# Shaping a minibinder against a bacterial ferritin-like protein

A tyrosine stands in the middle of a helical surface on our target, a bacterial ferritin-like domain-containing protein. Methionines and a pair of glycines lie near its ring, and charged side chains line the edges. The binder is a 69-residue miniprotein that meets this surface mainly with two helices.

Target sequence: MSDAPESLEDLYIDELKDLWSANDQMQRTVKKIAGKASEPKLKEMLATSMDGIAKHTDILKGLIVAQGEKAQKEHCKGMEGLVAEAVKHTLEEGPEKGPLLDAQIIAQYQRMTHYGIAGFGTAAAFANALGLKEDVKQLKLATKEIYGGDQYATMLAETLVNIDAEEEA

Starting binder: GKSSLSEKELEKFLDSLERQYKREKNLSDDEVYGFLRFMENLFGKEIADKFEKKFRKRFKKKDGHYFLQ

Predicted starting complex, target first:
């Protein structure tokens, strides 16, 4: 058995399968972390993000099958590390529930979203080089949507959460 | 229920985007599109459209990018 990629198509398929695993890991982690959030707008942001992740995962599954591949994910060690950090800093060793914990939740959420931005963007670039125009369209849409959540998280932190955290310190 | 956003909160969000633009000096068409879609998913079309209208009063689009007026 050889798992080493031998073509750009192999890299593309590997990336799609890796992102599926990353999305599954992120969604489970965000669900757990949402239970610790205090700010209602943060809770709502995290819930909306879980819906977006599910949508993007369905896109990945379809693209993998369209390449003639078995609908199967590959374990993502990158997201595993990010999830471990998120769990450590929010669920295990995080601040007490309140604005300071909310600030930490946003920080960890944004790290995980940037993994997705890089991954979906990379997959889109591979798809473009392979001439897969519909794949590019769907992957670019997903990338834009992930980035939108990241921008909203920054805005929520700046306008509400970090301000509240500083005032309570 | 569906999330809500007051007029005062809307203006704070727009102020945040203005500060972000000053730091990064670049808001691409793709970034704005993604943000507006996230707003719509979170708050619904009516609030997202209102936000976009106010956004376009502060930012003008040129060559695929938005800049402050």
């Amino acid at each position: 058995m050889s798992d080493a990629p031998e073509s750009l198509e192999d890299l593309y398929i590997d990336e799609l399968k890796d992102l599926w695993s990353a999305n599954d890991q992120m969604q489970r982690t965000v669900k757990k972390i949402a239970g610790k959030a205090s700010e209602p707008k943060l809770k709502e942001m995290l819930a909306t993000s879980m819906d977006g992740i599910a949508k993007h995962t369905d896109i990945l599954k379809g693209l993998i099958v369209a390449q003639g591949e078995k609908a199967q994910k590959e374990h993502c060690k990158g997201m595993e590390g990010l999830v471990a950090e998120a769990v450590k800093h929010t669920l295990e060793e995080g601040p007490e529930k309140g604005p300071l914990l909310d600030a930490q939740i946003i920080a960890q959420y944004q790290r995980m979203t940037h993994y997705g931005i890089a991954g979906f963007g990379t997959a889109a670039a591979f798809a473009n080089a392979l001439g897969l125009k519909e794949d590019v369209k769907q992957l670019k849409l997903a990338t834009k949507e992930i980035y939108g959540g990241d921008q909203y998280a920054t805005m929520l932190a700046e306008t509400l959460v970090n301000i509240d955290a500083e005032e309570e310190a | 229920g569906k999330s809500s956003l007051s007029e005062k909160e809307l203006e704070k969000f727009l102020d945040s985007l203005e500060r972000q633009y000053k730091r990064e000096k670049n808001l691409s068409d793709d970034e704005v599109y993604g943000f507006l879609r996230f707003m719509e998913n979170l708050f619904g079309k009516e609030i997202a459209d209102k936000f976009e209208k106010k956004f376009r009063k502060r930012f003008k689009k040129k060559d695929g990018h938005y800049f402050l007026q």

The central tyrosine is the target's Tyr152, which the binder initially surrounds with Phe13 from helix 1 and Phe35, Phe38, Met39, Leu42 and Phe43 from helix 2. All structures here are computed, and every verdict on binding comes from a prediction about the interface, not a measurement.

Each variant carries one or more edits to the binder and is compared with the reference, the best design up to that point.

## The flanks of the two helices

The first variant, Arg19His in helix 1, leaves predicted binding about where it was. The arginine only grazes the target's Glu158 and Thr159, and histidine keeps a faint touch on Glu158. There appears to be little to lose here, and the starting design remains the reference.

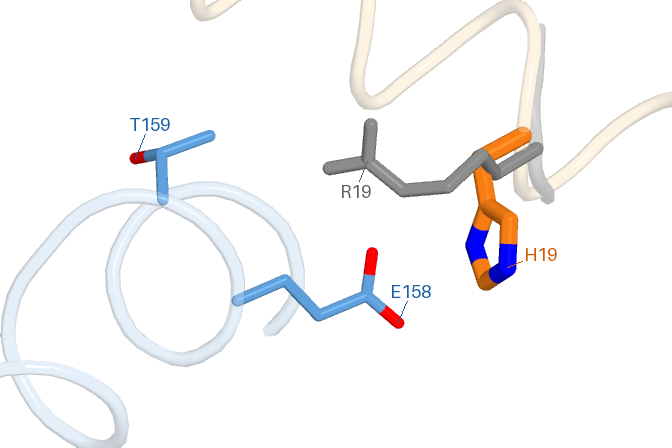
Arg19His near the target's Glu158 and Thr159, with the old side chain in gray, the new one in orange and target residues in blue. These views use one predicted model apiece and draw its polar contacts as dashes; the text counts only contacts that most of the models share.

Lys12Ser in helix 1, combined with Asp30Trp and Leu42His in helix 2, is predicted to diminish binding. Serine nearly loses the lysine's contact with the target's Thr159. Tryptophan lies against the target's Lys144 and Tyr147 but gives up the aspartate's salt bridge to Lys144. Histidine keeps the leucine's partners, Glu44 and Tyr152, adds Met45 and hydrogen-bonds to Thr48. Meanwhile, the binder's Phe38 loses Met45 and its Met39 loses Tyr152. A polar ring may unsettle this hydrophobic cluster, though the three edits cannot be separated.

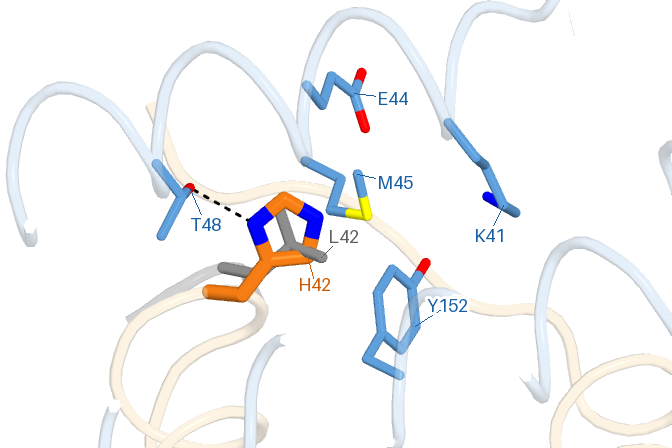
Leu42His among the target's Lys41, Glu44, Met45, Thr48 and Tyr152.

Arg37Ala, in helix 2, makes no appreciable difference to predicted binding. The arginine rests on the target's Leu141 and forms a salt bridge with Glu145, but it also sits near the like charge of Lys55. Alanine gives up all of this, so attraction and repulsion may have roughly cancelled. Arg37 stays.

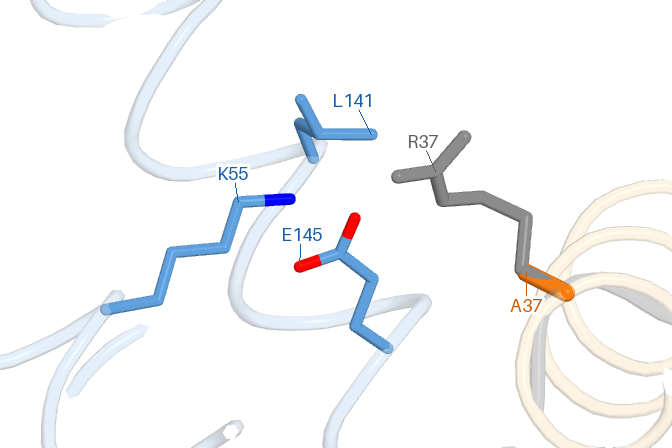
Arg37Ala beside the target's Lys55, Leu141 and Glu145.

With Arg19Leu, predicted binding again holds level. Leucine has no lasting contact with the target, where arginine brushed Glu158 and Thr159. Together with the histidine result, this suggests that position 19 contributes little.

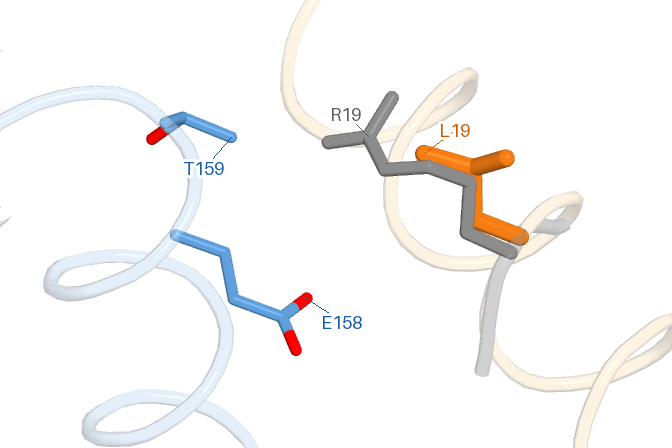
Arg19Leu near the target's Glu158 and Thr159.

Glu31Arg reverses a charge in helix 2 and is predicted to boost binding. The glutamate lies against the target's Tyr147 and hydrogen-bonds to it, while arginine keeps the packing without the bond. Elsewhere, the binder's Gln20 picks up Thr154 and its Arg37 leaves Leu141. These shifts do not obviously explain the gain, but the target's Asp150 is about a helical turn from Tyr147, so a positive charge plausibly suits the area better. This variant becomes the reference.

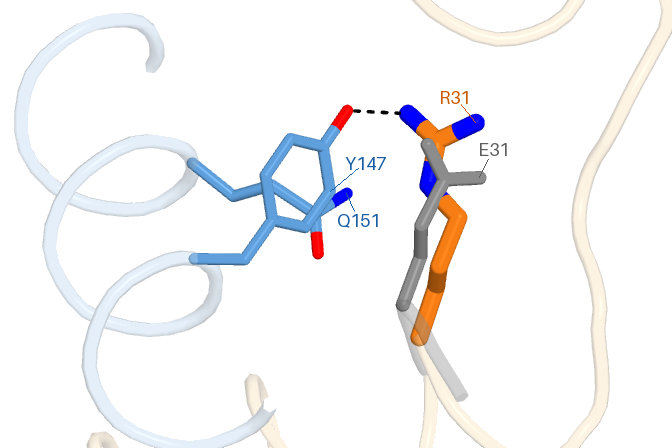
Glu31Arg next to the target's Tyr147 and Gln151.

## The central tyrosine and its surroundings

Predicted binding is diminished by Met39Arg, in helix 2. Methionine rests against the target's Tyr152, whereas arginine hydrogen-bonds to Gln151 instead. The binder's Gln20 also engages Gln151, and its Phe13 gains Lys41. However, Lys12 and Phe13 both leave the target's Thr159, and Ser4 loses its backbone hydrogen bond to Lys41. A charge beside the hydrophobic cluster seems to shift how the binder sits, and the new hydrogen bonds do not compensate.

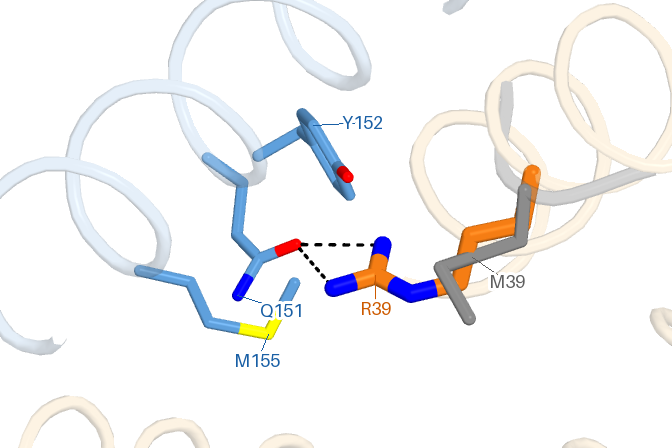
Met39Arg beside the target's Gln151, Tyr152 and Met155.

The next variant joins Arg23Lys in helix 1 with Asp30Trp and Phe35His in helix 2, and it is predicted to diminish binding. Lysine fails to keep the arginine's salt bridge to the target's Glu158. Tryptophan again trades the Lys144 salt bridge for packing along Lys144 and Tyr147. Histidine retains the phenylalanine's contacts with Gln151 and Met155 but lets go of Tyr152. The binder's Leu5 newly reaches Lys41. Any of the three edits could be responsible, and none is kept.

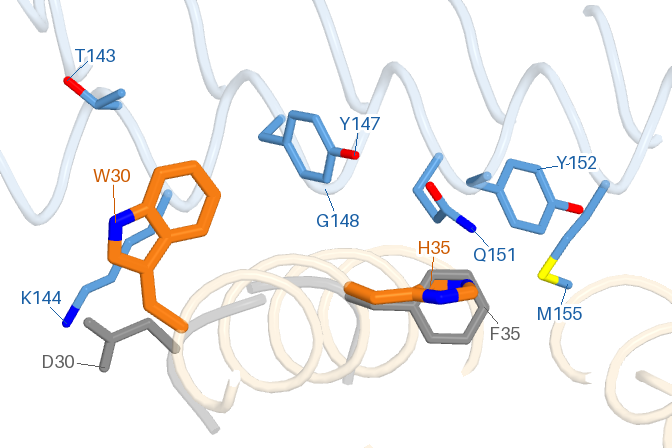
Phe35His and Asp30Trp facing the target's Lys144, Tyr147, Gln151, Tyr152 and Met155.

Lys12Glu has essentially no effect on predicted binding. Glutamate only skims the target's Thr159, on which the lysine rested. A salt bridge that the binder's Arg19 makes with Glu158 in the current reference also disappears. Tolerance of a full charge reversal suggests that the lysine's charge matters little.

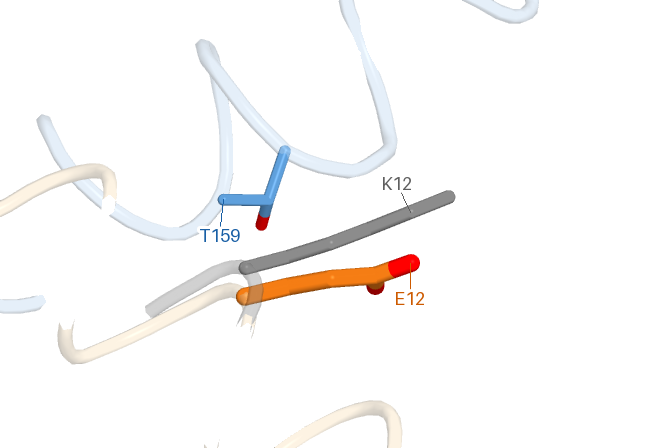
Lys12Glu next to the target's Thr159.

## The polar rim

Asp30Asn, Arg37Leu and Asn41Leu, all in helix 2, are together predicted to diminish binding. Asn30 stays against the target's Lys144 without the salt bridge. Leu37 escapes the repulsion from Lys55 but loses the bridge to Glu145, only brushing that residue and Leu141. The binder's Leu41 settles on Thr48, which asparagine hardly reached. Elsewhere, the binder's Arg31 gains a hydrogen bond to Gln151, while Ser4 and Arg19 lose their links to Lys41 and Glu158. Since Arg37 was dispensable alone, the cost may come from accumulated polar losses or from either new leucine.

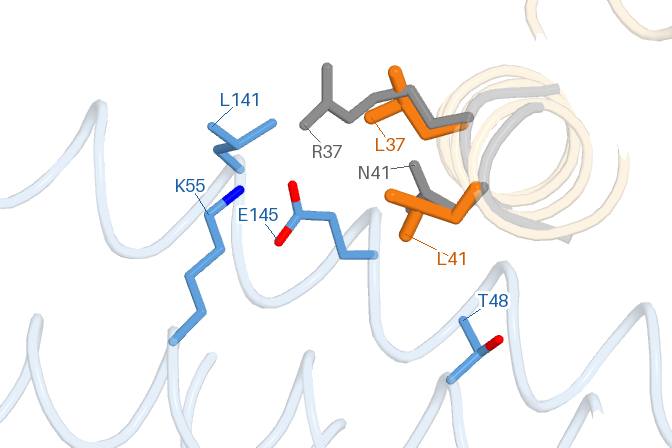
Arg37Leu and Asn41Leu opposite the target's Thr48, Lys55, Leu141 and Glu145.

Predicted binding stays much the same with Gln20Gly, in helix 1. Removing the side chain removes its contact with the target's Thr154, which appears to be worth little. The reference keeps its glutamine.

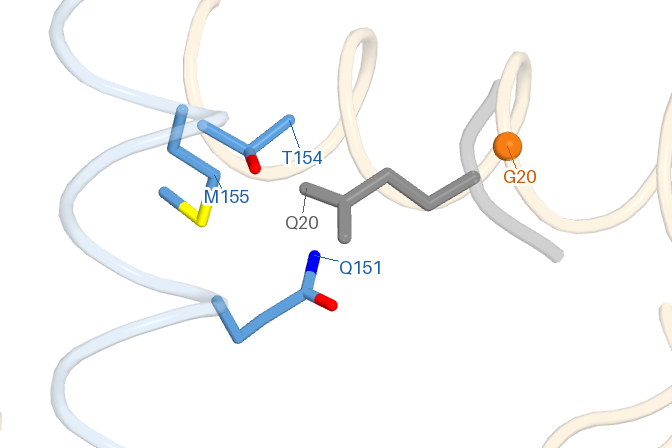
Gln20Gly near the target's Gln151, Thr154 and Met155.

Ser4Gln in the N-terminal loop, Lys12Pro in helix 1 and Gly34Pro in helix 2 make a variant that is predicted to diminish binding. Gln4 lacks the serine's backbone hydrogen bond to the target's Lys41, and Pro12 has only a glancing contact with Thr159. Pro34 presses on Lys144, where glycine lightly touched Lys144 and Gly148. Proline has no backbone amide hydrogen to donate within a helix, so strain in the binder's helices is a reasonable suspect, although no edit is isolated.

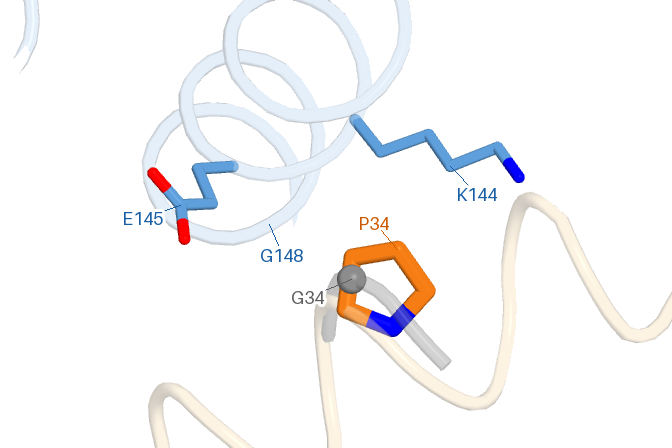
Gly34Pro facing the target's Lys144, Glu145 and Gly148.

Glu9Gln, in helix 1, is predicted to be neutral for binding. The salt bridge to the target's Lys41 fades to a slight touch. Ion pairs at the edge of an interface compete with water and often yield little, which may be the case here. Glu9 is retained.

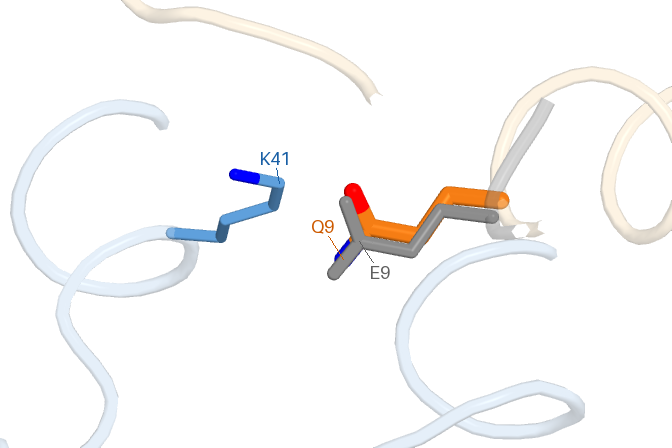
Glu9Gln beside the target's Lys41.

On its own, Asp30Asn neither boosts nor diminishes predicted binding to any clear degree. Asparagine still lies against the target's Lys144 but cannot form the salt bridge. The binder's Arg31 gains a hydrogen bond to Gln151, Arg37 returns to Leu141, and Arg19 loses its bridge to Glu158. The missing charge at position 30 is therefore unlikely to explain, by itself, the earlier setbacks involving this position.

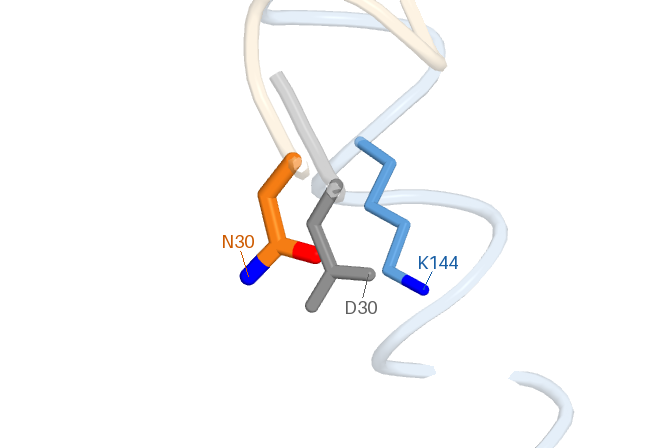
Asp30Asn against the target's Lys144.

## The hydrophobic patch and the N-terminal loop

Phe35Leu is predicted to boost binding. Leucine meets the same target residues as phenylalanine: Gln151, Tyr152 and Met155. The binder's Tyr33 gains Leu141, while its Gln20 leaves Thr154 and its Met39 leaves Tyr152. With the partners at position 35 unchanged, the contacts alone do not explain the result. A smaller aliphatic side chain may fit more comfortably, and unlike the histidine tried earlier, it stays hydrophobic and in touch with Tyr152. Leu35 joins Arg31 in the reference.

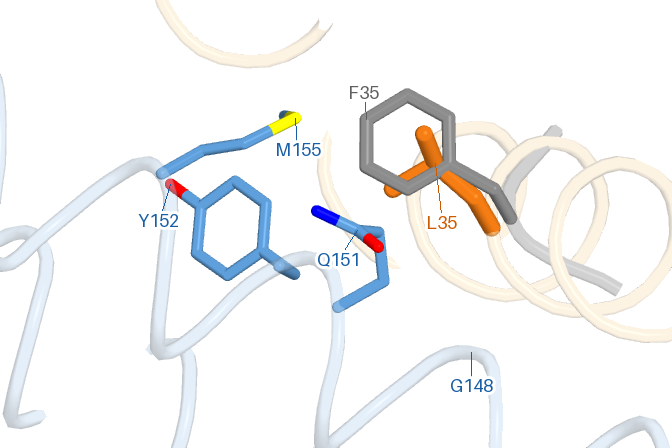
Phe35Leu among the target's Gly148, Gln151, Tyr152 and Met155.

Ser3Met in the N-terminal loop, Lys12Ala in helix 1 and Asn26Ser in the loop between the helices together give a predicted boost in binding. Ser3 hydrogen-bonds to the target's Glu44, whereas methionine spreads across Pro40, Lys41 and Glu44. Alanine preserves the contact with Thr159, and neither residue at position 26 engages the target. The binder's Phe43 also gains Lys41. Methionine covering the proline and the nonpolar stems of the charged residues is an appealing explanation, but the credit belongs to the set. All three edits are carried forward.

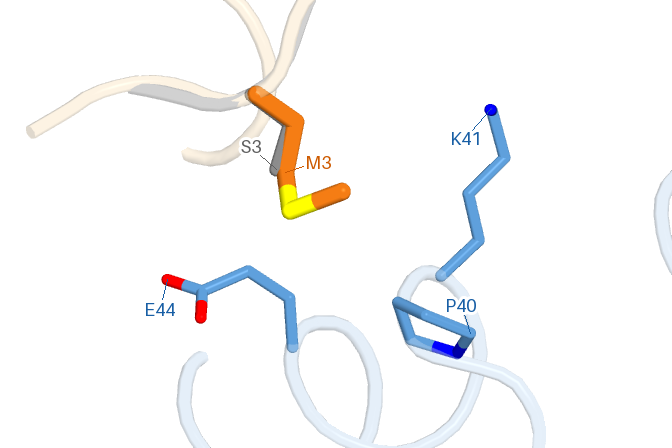
Ser3Met alongside the target's Pro40, Lys41 and Glu44.

Leu42Tyr, in helix 2, is predicted to diminish binding sharply. Tyrosine keeps the leucine's contacts with the target's Glu44 and Tyr152, and it also reaches Lys41, hydrogen-bonding to its backbone. The binder's Arg31 loses Gln151, and its Gln20 regains Thr154. Such modest changes do not account for so large a drop. The likeliest inference is that the space suits leucine better than a polar aromatic ring, which also fits the histidine variant. Leu42 stays.

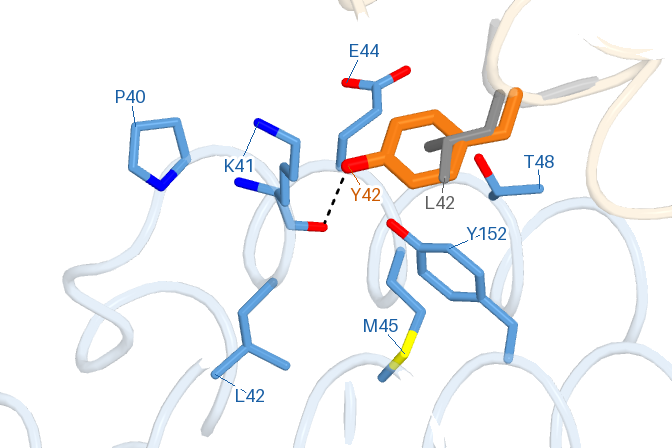
Leu42Tyr among the target's Lys41, Glu44, Met45, Thr48 and Tyr152.

## The periphery of the interface

Predicted binding hardly moves when Tyr33Trp in helix 2 is combined with the loop edits Ser4Asn and Asp63Gly. Tryptophan covers the target's Leu141 and Lys144 just as tyrosine does. Position 4 now only skims Lys41 with either residue, and position 63 makes no lasting contact. The binder's Asp30 loses its salt bridge to Lys144. The larger ring finds no new partner, and the reference stands.

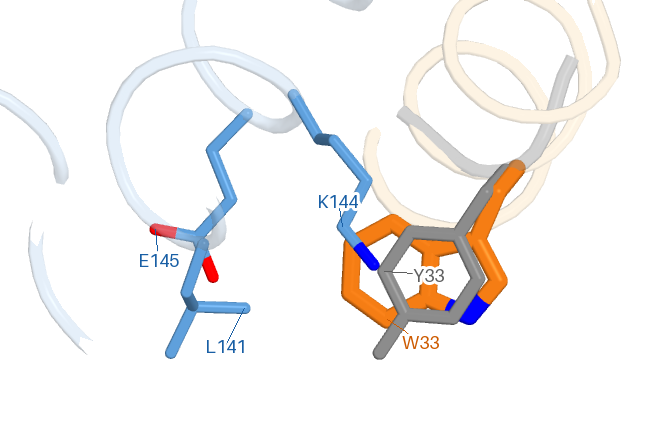
Tyr33Trp beside the target's Leu141, Lys144 and Glu145.

Leu17Ile, in helix 1, leaves predicted binding effectively unchanged. Both isomers rest against the target's Gln151, so the position of the branch seems to matter little. The edit is not adopted.

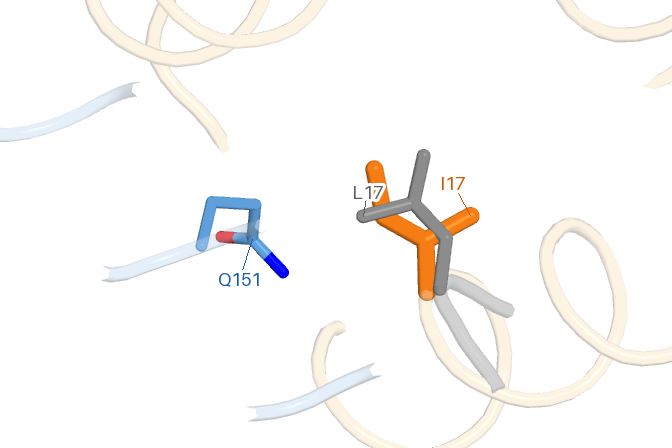
Leu17Ile against the target's Gln151.

## What this surface asks of a binder

The best design overall carries Ser3Met, Lys12Ala, Asn26Ser, Glu31Arg and Phe35Leu. It is predicted to bind far better than the start, and its interface is modelled with confidence.

Final binder: GKMSLSEKELEAFLDSLERQYKREKSLSDDRVYGLLRFMENLFGKEIADKFEKKFRKRFKKKDGHYFLQ

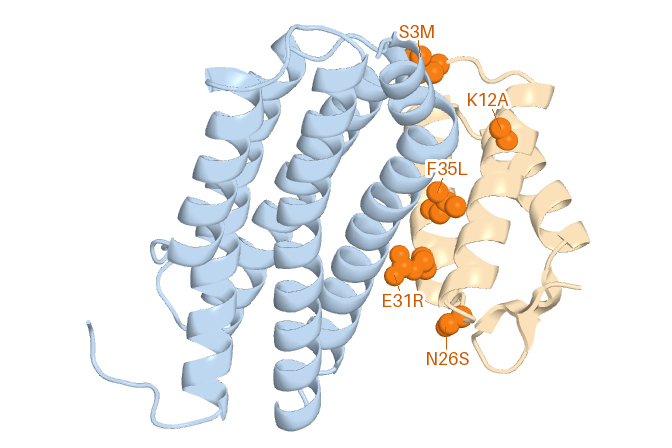
The final complex, with the target in pale blue, the binder in pale orange and side chains that differ from the start as orange spheres.

Above all, the predictions favor a well-fitted hydrophobic cluster around the target's Tyr152, supplied by the binder's Phe13, Leu35, Phe38, Leu42 and Phe43. Phe38 also covers the target's Met45, Thr48, Gly148 and Gly149, although none of these three phenylalanines was varied. Leucine is the preferred residue of those tried at both 35 and 42, and methionine is preferred to arginine at 39.

At the rim, the predictions favor arginine at binder position 31, which in the final model lies along the target's Tyr147 and Gln151 and forms a salt bridge with Asp150. They also favor Met3, reaching over Pro40, Lys41 and Glu44, as part of a set with Ala12 and Ser26. The binder's Ser16 and Arg23 provide polar partners for Glu158. The charges at binder positions 9, 12, 19, 30 and 37 each appear individually negotiable.

The predictions argue against tyrosine at 42 and a positive charge at 39. With less certainty, because the edits came in groups, they also discourage histidine in the hydrophobic cluster, prolines within the helices and removing several rim charges at once. On this target, an added hydrogen bond is not expected to repay a poorer fit around the central tyrosine.